# Nanobody mutations against an Actinomycetota cyclase

The nanobody covers a mostly helical surface of a cyclase from Actinomycetota, where nonpolar side chains lie among charged and polar ones.

Target: MSTLLAIRHNVADFSVWRVSYDRAATIRATHGCTADSVFRSAEYPNDVFVTHEFPSHAQASAFVADPQLHKLMEVAGVASAPRFEIFDRA

Starting nanobody: QVQLQESGGGLVQPGGSLRLSCAASGSISDEYTMGWYRQTPGNQRELVATIFDDGSAGYADSLKGRFTISRENAENTVYLQMNSLKPEDTAIYYCKYVDLSPDTPYEDYWGQGTQVTVSS

Computed backbone of the complex, before any changes:
């Protein structure tokens, strides 16, 4: 309820990426993620913007640092260096 | 260590079908993904399909509806059923395996490839 993780990157193929994203639901749940959303750029549909909500900054940071997340991103076909940004609720 | 053996490639006419197999042996984990990639001369390998240990599967958008990936639980083997083949599908098809076990580093394993040729 208090922390948003924003993630932006390109994917090689959205449908394939989505399967790996869905498998990461277990990792999200382990770190206490309470909500997630997936957006595709209207102009460049393989440019993906993802949001996750966490109860705390510490949980969001732990999720970003989880080596298992990074393995799944490799197999998902992430095609650019991901940008991770953490925002605390004002 | 993991070894991958592809089979099932060959020559087929447009509209035909082939079934590729990839048998994985060695230290196969309970959590993994396997997938098929293809490569034409002068180009990078492109993803065709992927499947996880739980059976969930994804397909490159351009190939949806024509190709099906599946796996055989007892034998650590994945299959690619290719239907309605077109000359554009001509390529070397490679199998890939990735161990998704916790606390293991990322490492991909590749087979030697099997040639698929679609021509009249």
């Amino acid at each position: 309820m208090s922390t948003l993780l924003a993630i932006r990157h390109n994917v090689a193929d959205f449908s394939v990426w989505r399967v790996s994203y869905d498998r990461a639901a277990t990792i999200r749940a382990t770190h206490g993620c309470t909500a997630d959303s997936v957006f595709r750029s209207a102009e460049y549909p393989n440019d993906v913007f993802v949001t996750h909500e966490f109860p705390s900054h510490a949980q969001a940071s732990a999720f970003v640092a989880d080596p298992q997340l990074h393995k799944l991103m490799e197999v998902a076909g992430v095609a650019s260096a991901p940008r991770f940004e953490i925002f605390d609720r004002a | 260590q993991v070894q991958l053996q592809e089979s099932g490639g060959g020559l087929v006419q447009p509209g035909g079908s082939l079934r590729l197999s990839c048998a994985a042996s060695g230290s196969i984990s309970d959590e993994y993904t396997m997938g098929w990639y293809r490569q034409t001369p002068g180009n990078q390998r492109e993803l065709v399909a992927t499947i996880f240990d739980d059976g969930s599967a994804g397909y490159a958008d351009s190939l949806k509806g024509r190709f099906t990936i599946s796996r055989e639980n007892a034998e650590n083997t994945v299959y690619l059923q290719m239907n309605s083949l077109k000359p554009e599908d001509t390529a070397i098809y490679y199998c890939k395996y990735v161990d998704l076990s916790p606390d293991t580093p990322y490492e991909d394993y590749w087979g030697q490839g099997t040639q698929v040729t679609v021509s009249s």

Every structure here is computed, and every gain, loss or tie is an estimate, not a measurement. Numbering is sequential along each chain, not by an antibody scheme. Each mutant is built on and compared with the reference, the best nanobody so far.

## G58Y+Y59T

In CDR2, Gly58 grazes the target's Val16 and Val19, and Tyr59 its Asp13, Ser15 and Val16. How does G58Y+Y59T change affinity?

Result: It probably lowers it. Tyr58 packs against both valines and hydrogen-bonds to the target's Val75 backbone, while Thr59 only brushes Val16. The added contacts do not explain the loss, and either mutation could be responsible.

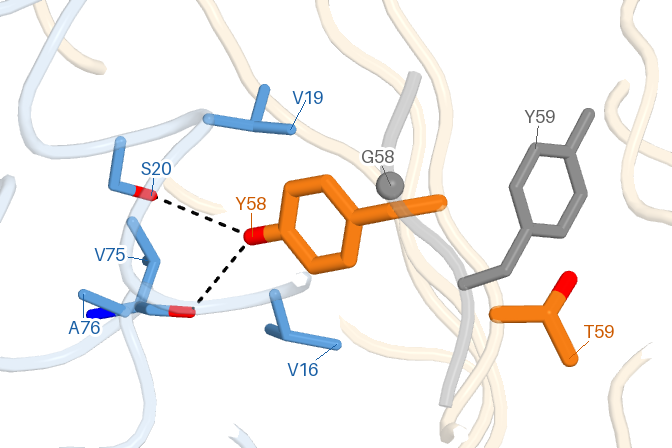
G58Y+Y59T (old side chains gray, new orange) with the target's Val16, Val19 and Val75 (blue). The close-ups each come from a single predicted structure, whose polar contacts are dashed; some don't hold up in repeat predictions, and the text doesn't count them.

## Y106D

Tyr106 in CDR3 lies against the target's Lys71 and Glu74. What is Y106D likely to do to binding?

Result: Likely diminish it. Asp106 scarcely reaches Lys71. The binder's Glu31 gains a hydrogen bond to target Gln68, but its Asp54 loses a salt bridge to target Arg23. Aspartate probably misses the ring's packing and may be repelled by Glu74.

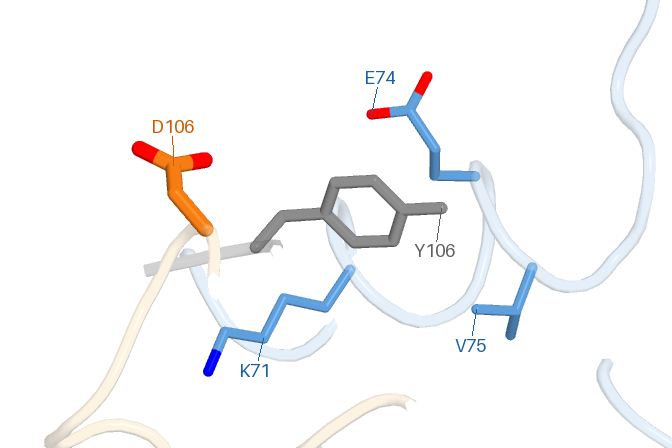
Y106D with the target's Lys71, Glu74 and Val75.

## T33V

Thr33 in CDR1 rests on the target's Val75. Is T33V bad news for binding?

Result: No, good news: predicted binding rises, and T33V joins the reference. Val33 keeps the same contact. Swapping a hydroxyl for a methyl preserves the shape and plausibly suits this nonpolar partner better.

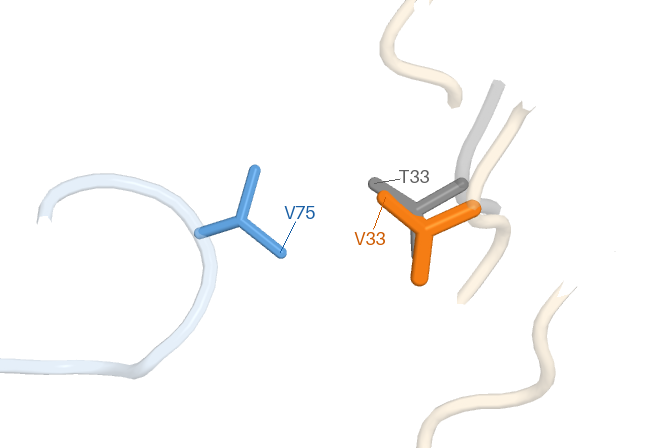
T33V with the target's Val75.

## E31D+L100Y

Glu31 in CDR1 skims the target's Arg23. Leu100 in CDR3 packs against target Lys71 and Leu72, with a backbone hydrogen bond to Gln68. Suppose E31D+L100Y were present: would the nanobody bind more poorly?

Result: Yes, it is predicted to. Asp31 only grazes Gln68. Tyr100 keeps leucine's contacts, adds packing on Gln68 and hydrogen-bonds to Arg23. Packing grows elsewhere too, but the binder's Asp99 loses its backbone hydrogen bond to Lys71. The ring may displace CDR3, though E31D could also contribute.

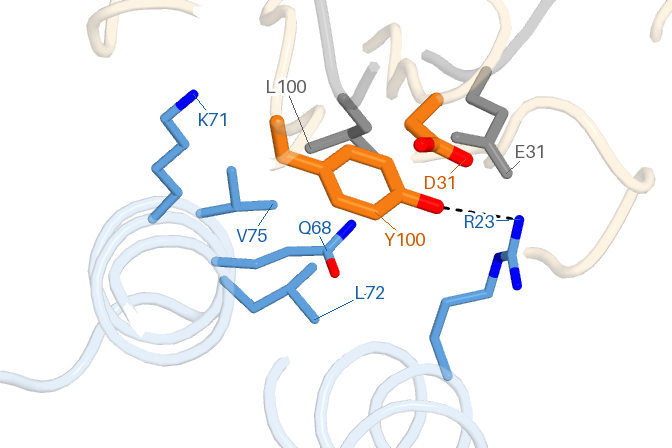
E31D+L100Y with the target's Arg23, Gln68, Lys71 and Leu72.

## V33L+G58L

Val33 packs against the target's Val75, and Gly58 lightly touches its Val16 and Val19. Is V33L+G58L an improvement over the reference?

Result: No, a large predicted step backward. The model cannot place this mutant reliably, so its contacts are unknown. Crowding is possible, and both losing mutants that replace Gly58 put bulk there, but neither isolates that change.

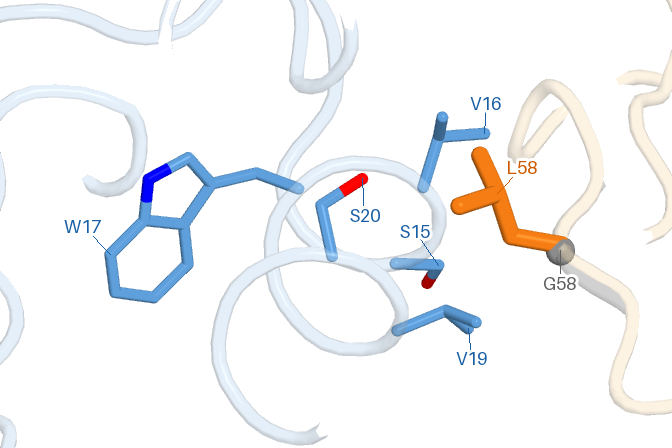
G58L, overlaid on the reference's pose, with the target's Val16, Val19 and Ser20.

## V33M+S101V

Val33 sits against the target's Val75, while Ser101 in CDR3 makes a backbone hydrogen bond with target Lys71. How does V33M+S101V change affinity?

Result: It probably leaves it about unchanged, and the reference stays. Met33 still packs against Val75, and Val101 keeps the hydrogen bond, which does not appear to need serine's hydroxyl.

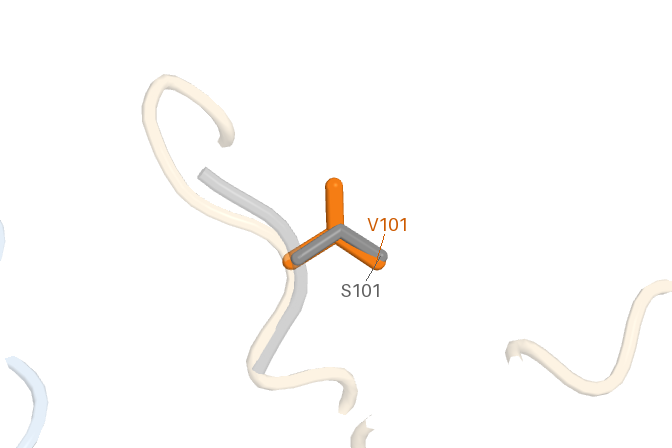
S101V, with no target residue close enough to draw.

## D103N

Asp103 in CDR3 only brushes the target's Gln68. What is D103N likely to do to binding?

Result: Likely very little. Asn103 makes the same faint contact, suggesting that charge matters little at this edge of the interface.

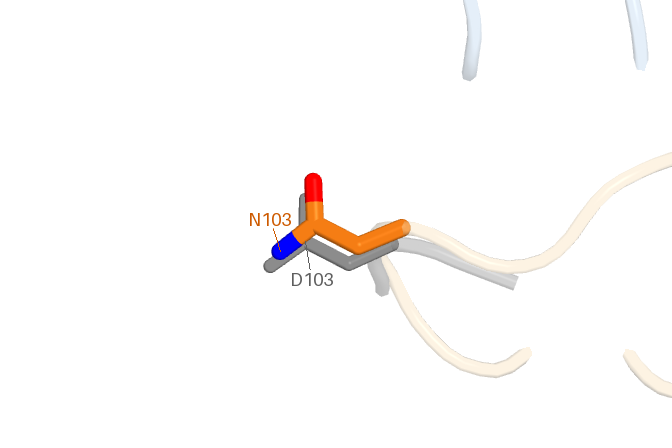
D103N, with no target residue near enough to show.

## S56A+Y59V

In CDR2, Ser56 grazes the target's Val19, and Tyr59 its Asp13, Ser15 and Val16. Is S56A+Y59V bad news for binding?

Result: No, predicted binding rises, and both mutations join T33V in the reference. Their own contacts stay faint, but the binder's Thr50 now packs against target Val16, its Asp61 packs against Asp13, and its Lys64 hydrogen-bonds to Ser15. Smaller side chains may let this region settle closer, though neither mutation can be credited alone.

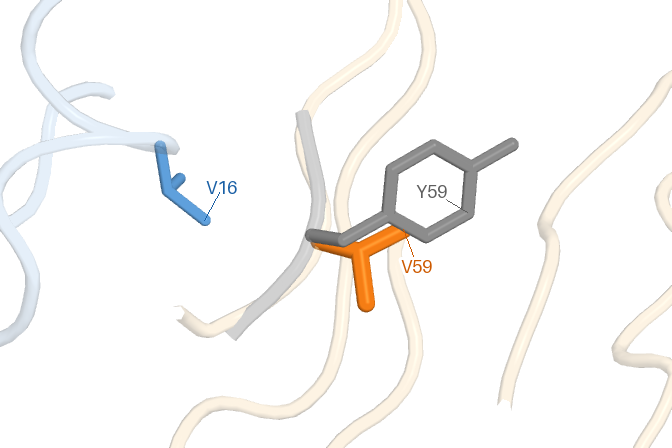
Y59V with the target's Val16.

## A57L

Ala57 in CDR2 has only glancing contact with the target's Val19. Suppose A57L were present: would the nanobody bind more poorly?

Result: No, it is expected to bind about as well. Leu57 still only skims Val19, so its extra bulk probably points away from the target.

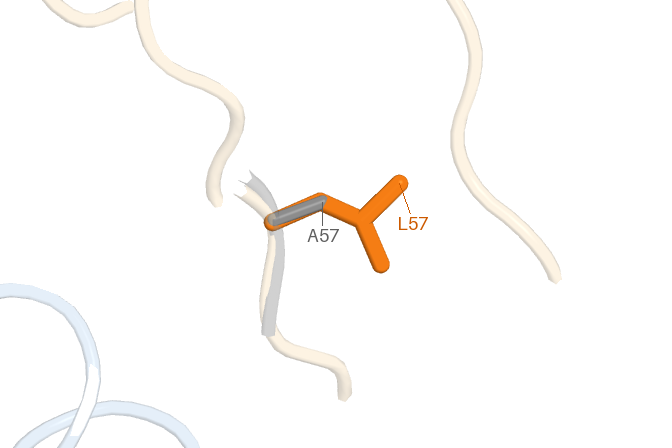
A57L, with no target residue close enough to draw.

## D103N on the updated reference

Asp103 now has no lasting contact with the target. Is D103N an improvement over this reference?

Result: No, it is predicted to be on par. Asn103 makes no stable contact either, consistent with an exposed position.

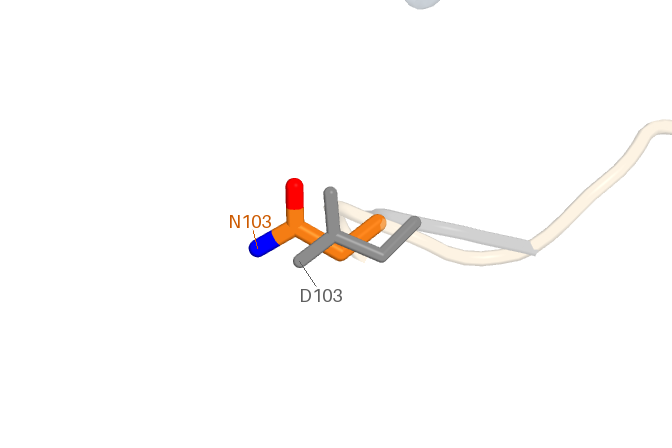
D103N, with no target residue within drawing range.

## D54A

Asp54 in CDR2 forms a salt bridge with the target's Arg23. How does D54A change affinity?

Result: It probably lowers it. Ala54 has no steady hold on the target. This lone mutation suggests that the charge pair is valuable, even with the binder's Asp53 next door.

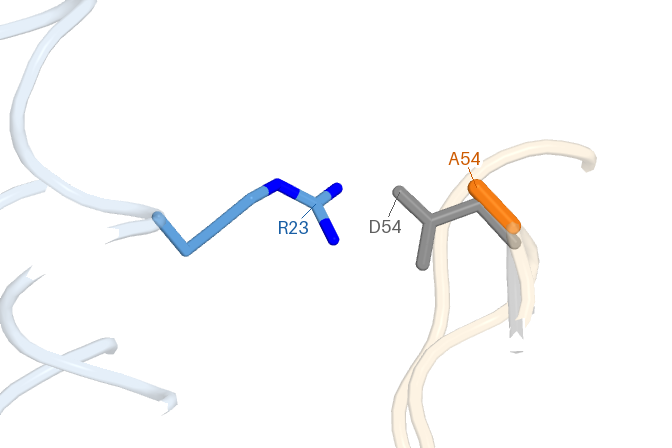
D54A with the target's Arg23.

## D54N+V59Y

Asp54 pairs with the target's Arg23, and Val59 brushes its Asp13, Ser15 and Val16. What is D54N+V59Y likely to do to binding?

Result: Likely diminish it greatly. Neutral Asn54 only grazes Arg23, Tyr59 stays in faint contact, and the binder's Thr50 stops packing against Val16. The binder's Glu31 picks up Arg23 and, like its Pro102, engages target Gln68, evidently without compensating. The lost charge and restored bulk may both cost something.

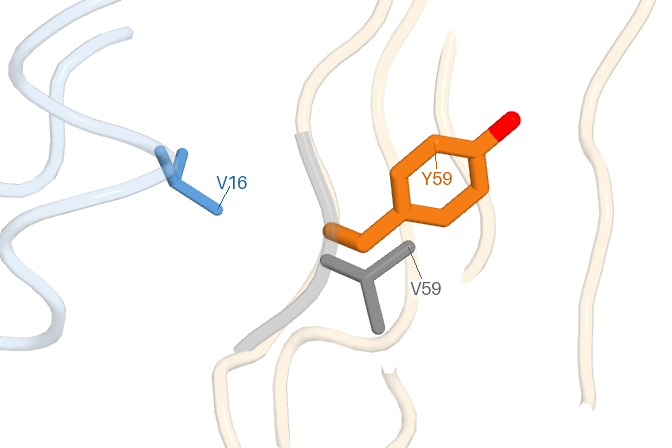
V59Y with the target's Val16.

## L100W+P105D

Leu100 packs against the target's Lys71 and Leu72 and makes a backbone hydrogen bond with Gln68. Pro105, also in CDR3, skims Lys71. Is L100W+P105D bad news for binding?

Result: Yes, predicted binding suffers. Trp100 keeps the bond and packs against Leu72, Gln68 and target Arg23, but no longer Lys71, which Asp105 only grazes. As with Tyr100, packing grows elsewhere while the binder's Asp99 loses its backbone bond to Lys71. Large rings may distort the loop, though losing proline's rigidity could matter too.

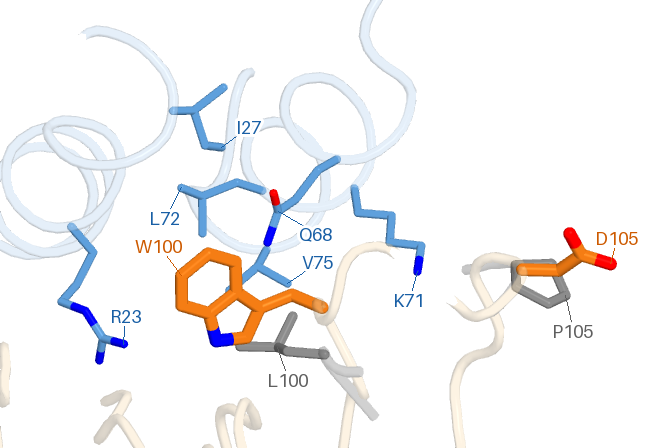
L100W+P105D with the target's Arg23, Gln68, Lys71 and Leu72.

## T50G+V59G

In CDR2, Thr50 rests on the target's Val16, and Val59 lightly touches its Asp13, Ser15 and Val16. Suppose T50G+V59G were present: would the nanobody bind more poorly?

Result: Yes, far more poorly in the prediction. Gly50 loses steady contact, Gly59 remains marginal, and the binder's Leu100 stops packing against target Lys71. The paired glycines may leave a gap and loosen the binder's surface.

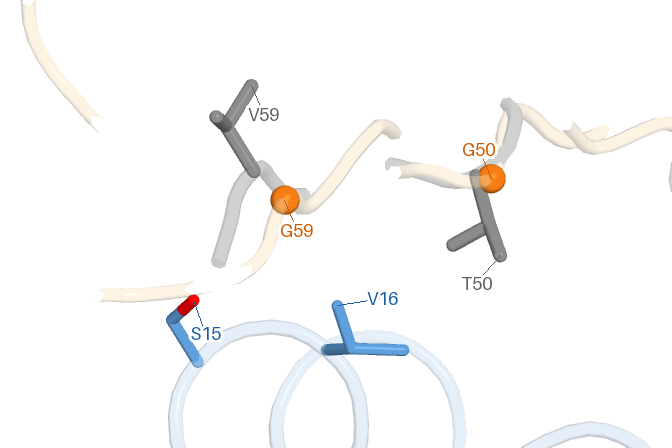
T50G+V59G with the target's Ser15 and Val16.

## T104R

Thr104 in CDR3 hydrogen-bonds to the target's Lys71 through both backbone and side-chain contacts. Is T104R an improvement over the reference?

Result: No, it is predicted to be on par. Arg104 keeps only the backbone bond, and the binder's Asp99 loses its own to Lys71. The contacts do not explain the tie, which cautions against blaming the Asp99 bond alone for earlier losses.

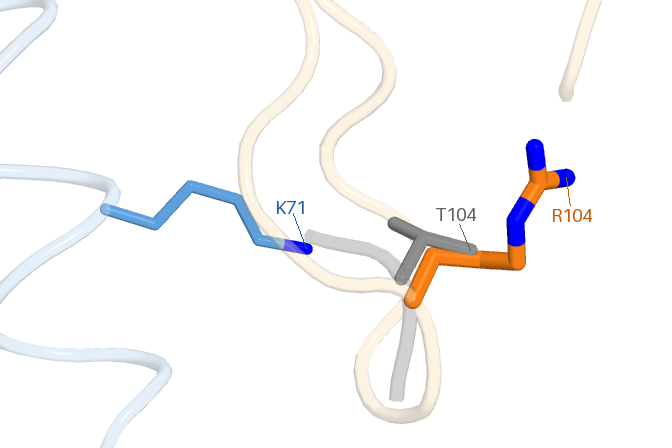
T104R with the target's Lys71.

## T50L

Thr50 packs against the target's Val16. How does T50L change affinity?

Result: It probably leaves it about unchanged, so Thr50 stays. Leu50 packs against Val16 and also target Val75. There appears to be room for a larger nonpolar side chain, but little reward.

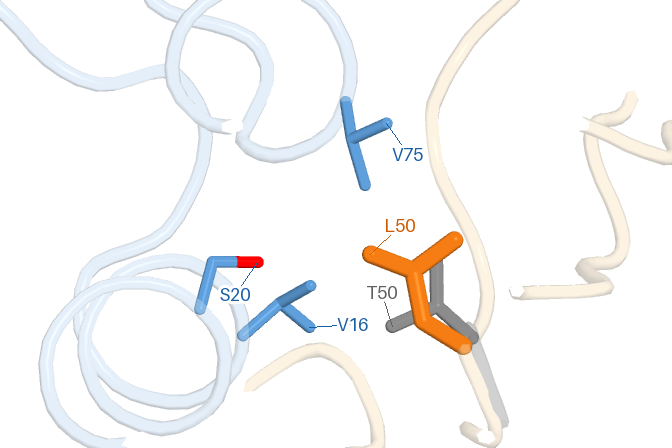
T50L with the target's Val16, Ser20 and Val75.

## L100G+Y106I

Leu100 lies against the target's Lys71 and Leu72, with a backbone hydrogen bond to Gln68, while Tyr106 covers Lys71 and Glu74. What is L100G+Y106I likely to do to binding?

Result: Likely diminish it sharply. Ile106 keeps tyrosine's packing partners, but Gly100 loses the hydrogen bond and merely brushes Lys71. Losing leucine is the likelier cause, although the pair is not separated.

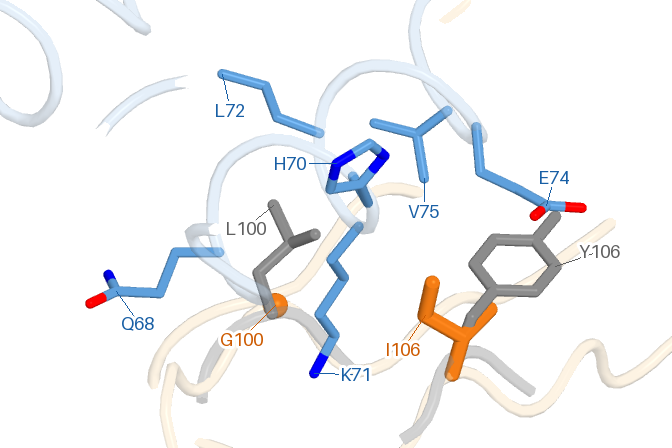
L100G+Y106I with the target's Gln68, Lys71, Leu72 and Glu74.

## What the target wants

The best design carries T33V+S56A+Y59V. It has a confidently modelled interface and is predicted to bind far better than the starting nanobody.

Final nanobody: QVQLQESGGGLVQPGGSLRLSCAASGSISDEYVMGWYRQTPGNQRELVATIFDDGAAGVADSLKGRFTISRENAENTVYLQMNSLKPEDTAIYYCKYVDLSPDTPYEDYWGQGTQVTVSS

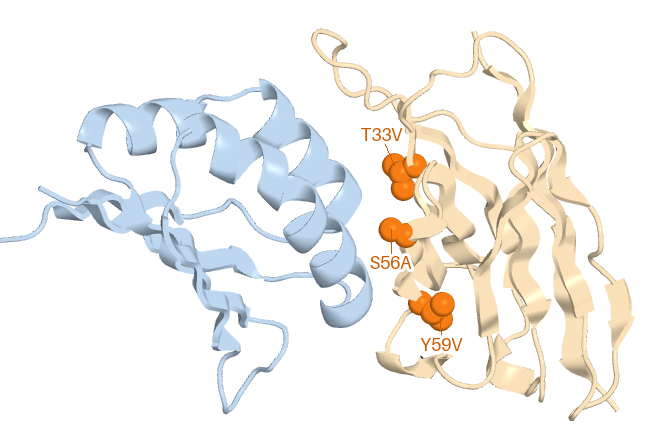
The final complex, target pale blue and binder pale orange, with side chains that differ from the start as orange spheres.

The predictions favor nonpolar cover for the target's valines. The binder's Val33 and Val98 meet Val75, its Leu47 and Thr50 meet Val16, and its Phe52 spans Val19, Ser20 and Arg23. Valine does better than threonine at binder position 33, while position 50 accepts threonine or leucine. The small Ala56 and Val59 are favored as a pair, with the framework's Asp61 and Lys64 engaging target Asp13 and Ser15.

The target's Arg23 pairs with the binder's Asp53 and Asp54, and the predictions favor keeping the negative charge at 54. CDR3 holds target Gln68 and Lys71 through backbone hydrogen bonds, with mid-sized Leu100 against Lys71 and Leu72, and Tyr106 against Lys71 and Glu74. Binder positions 57, 101, 103 and 104 tolerate the changes tried.

The predictions argue against alanine at binder position 54 and aspartate at 106. More tentatively, since the evidence comes from paired mutations, they disfavor bulk at 58, large rings at 100, and glycine at 50, 59 or 100.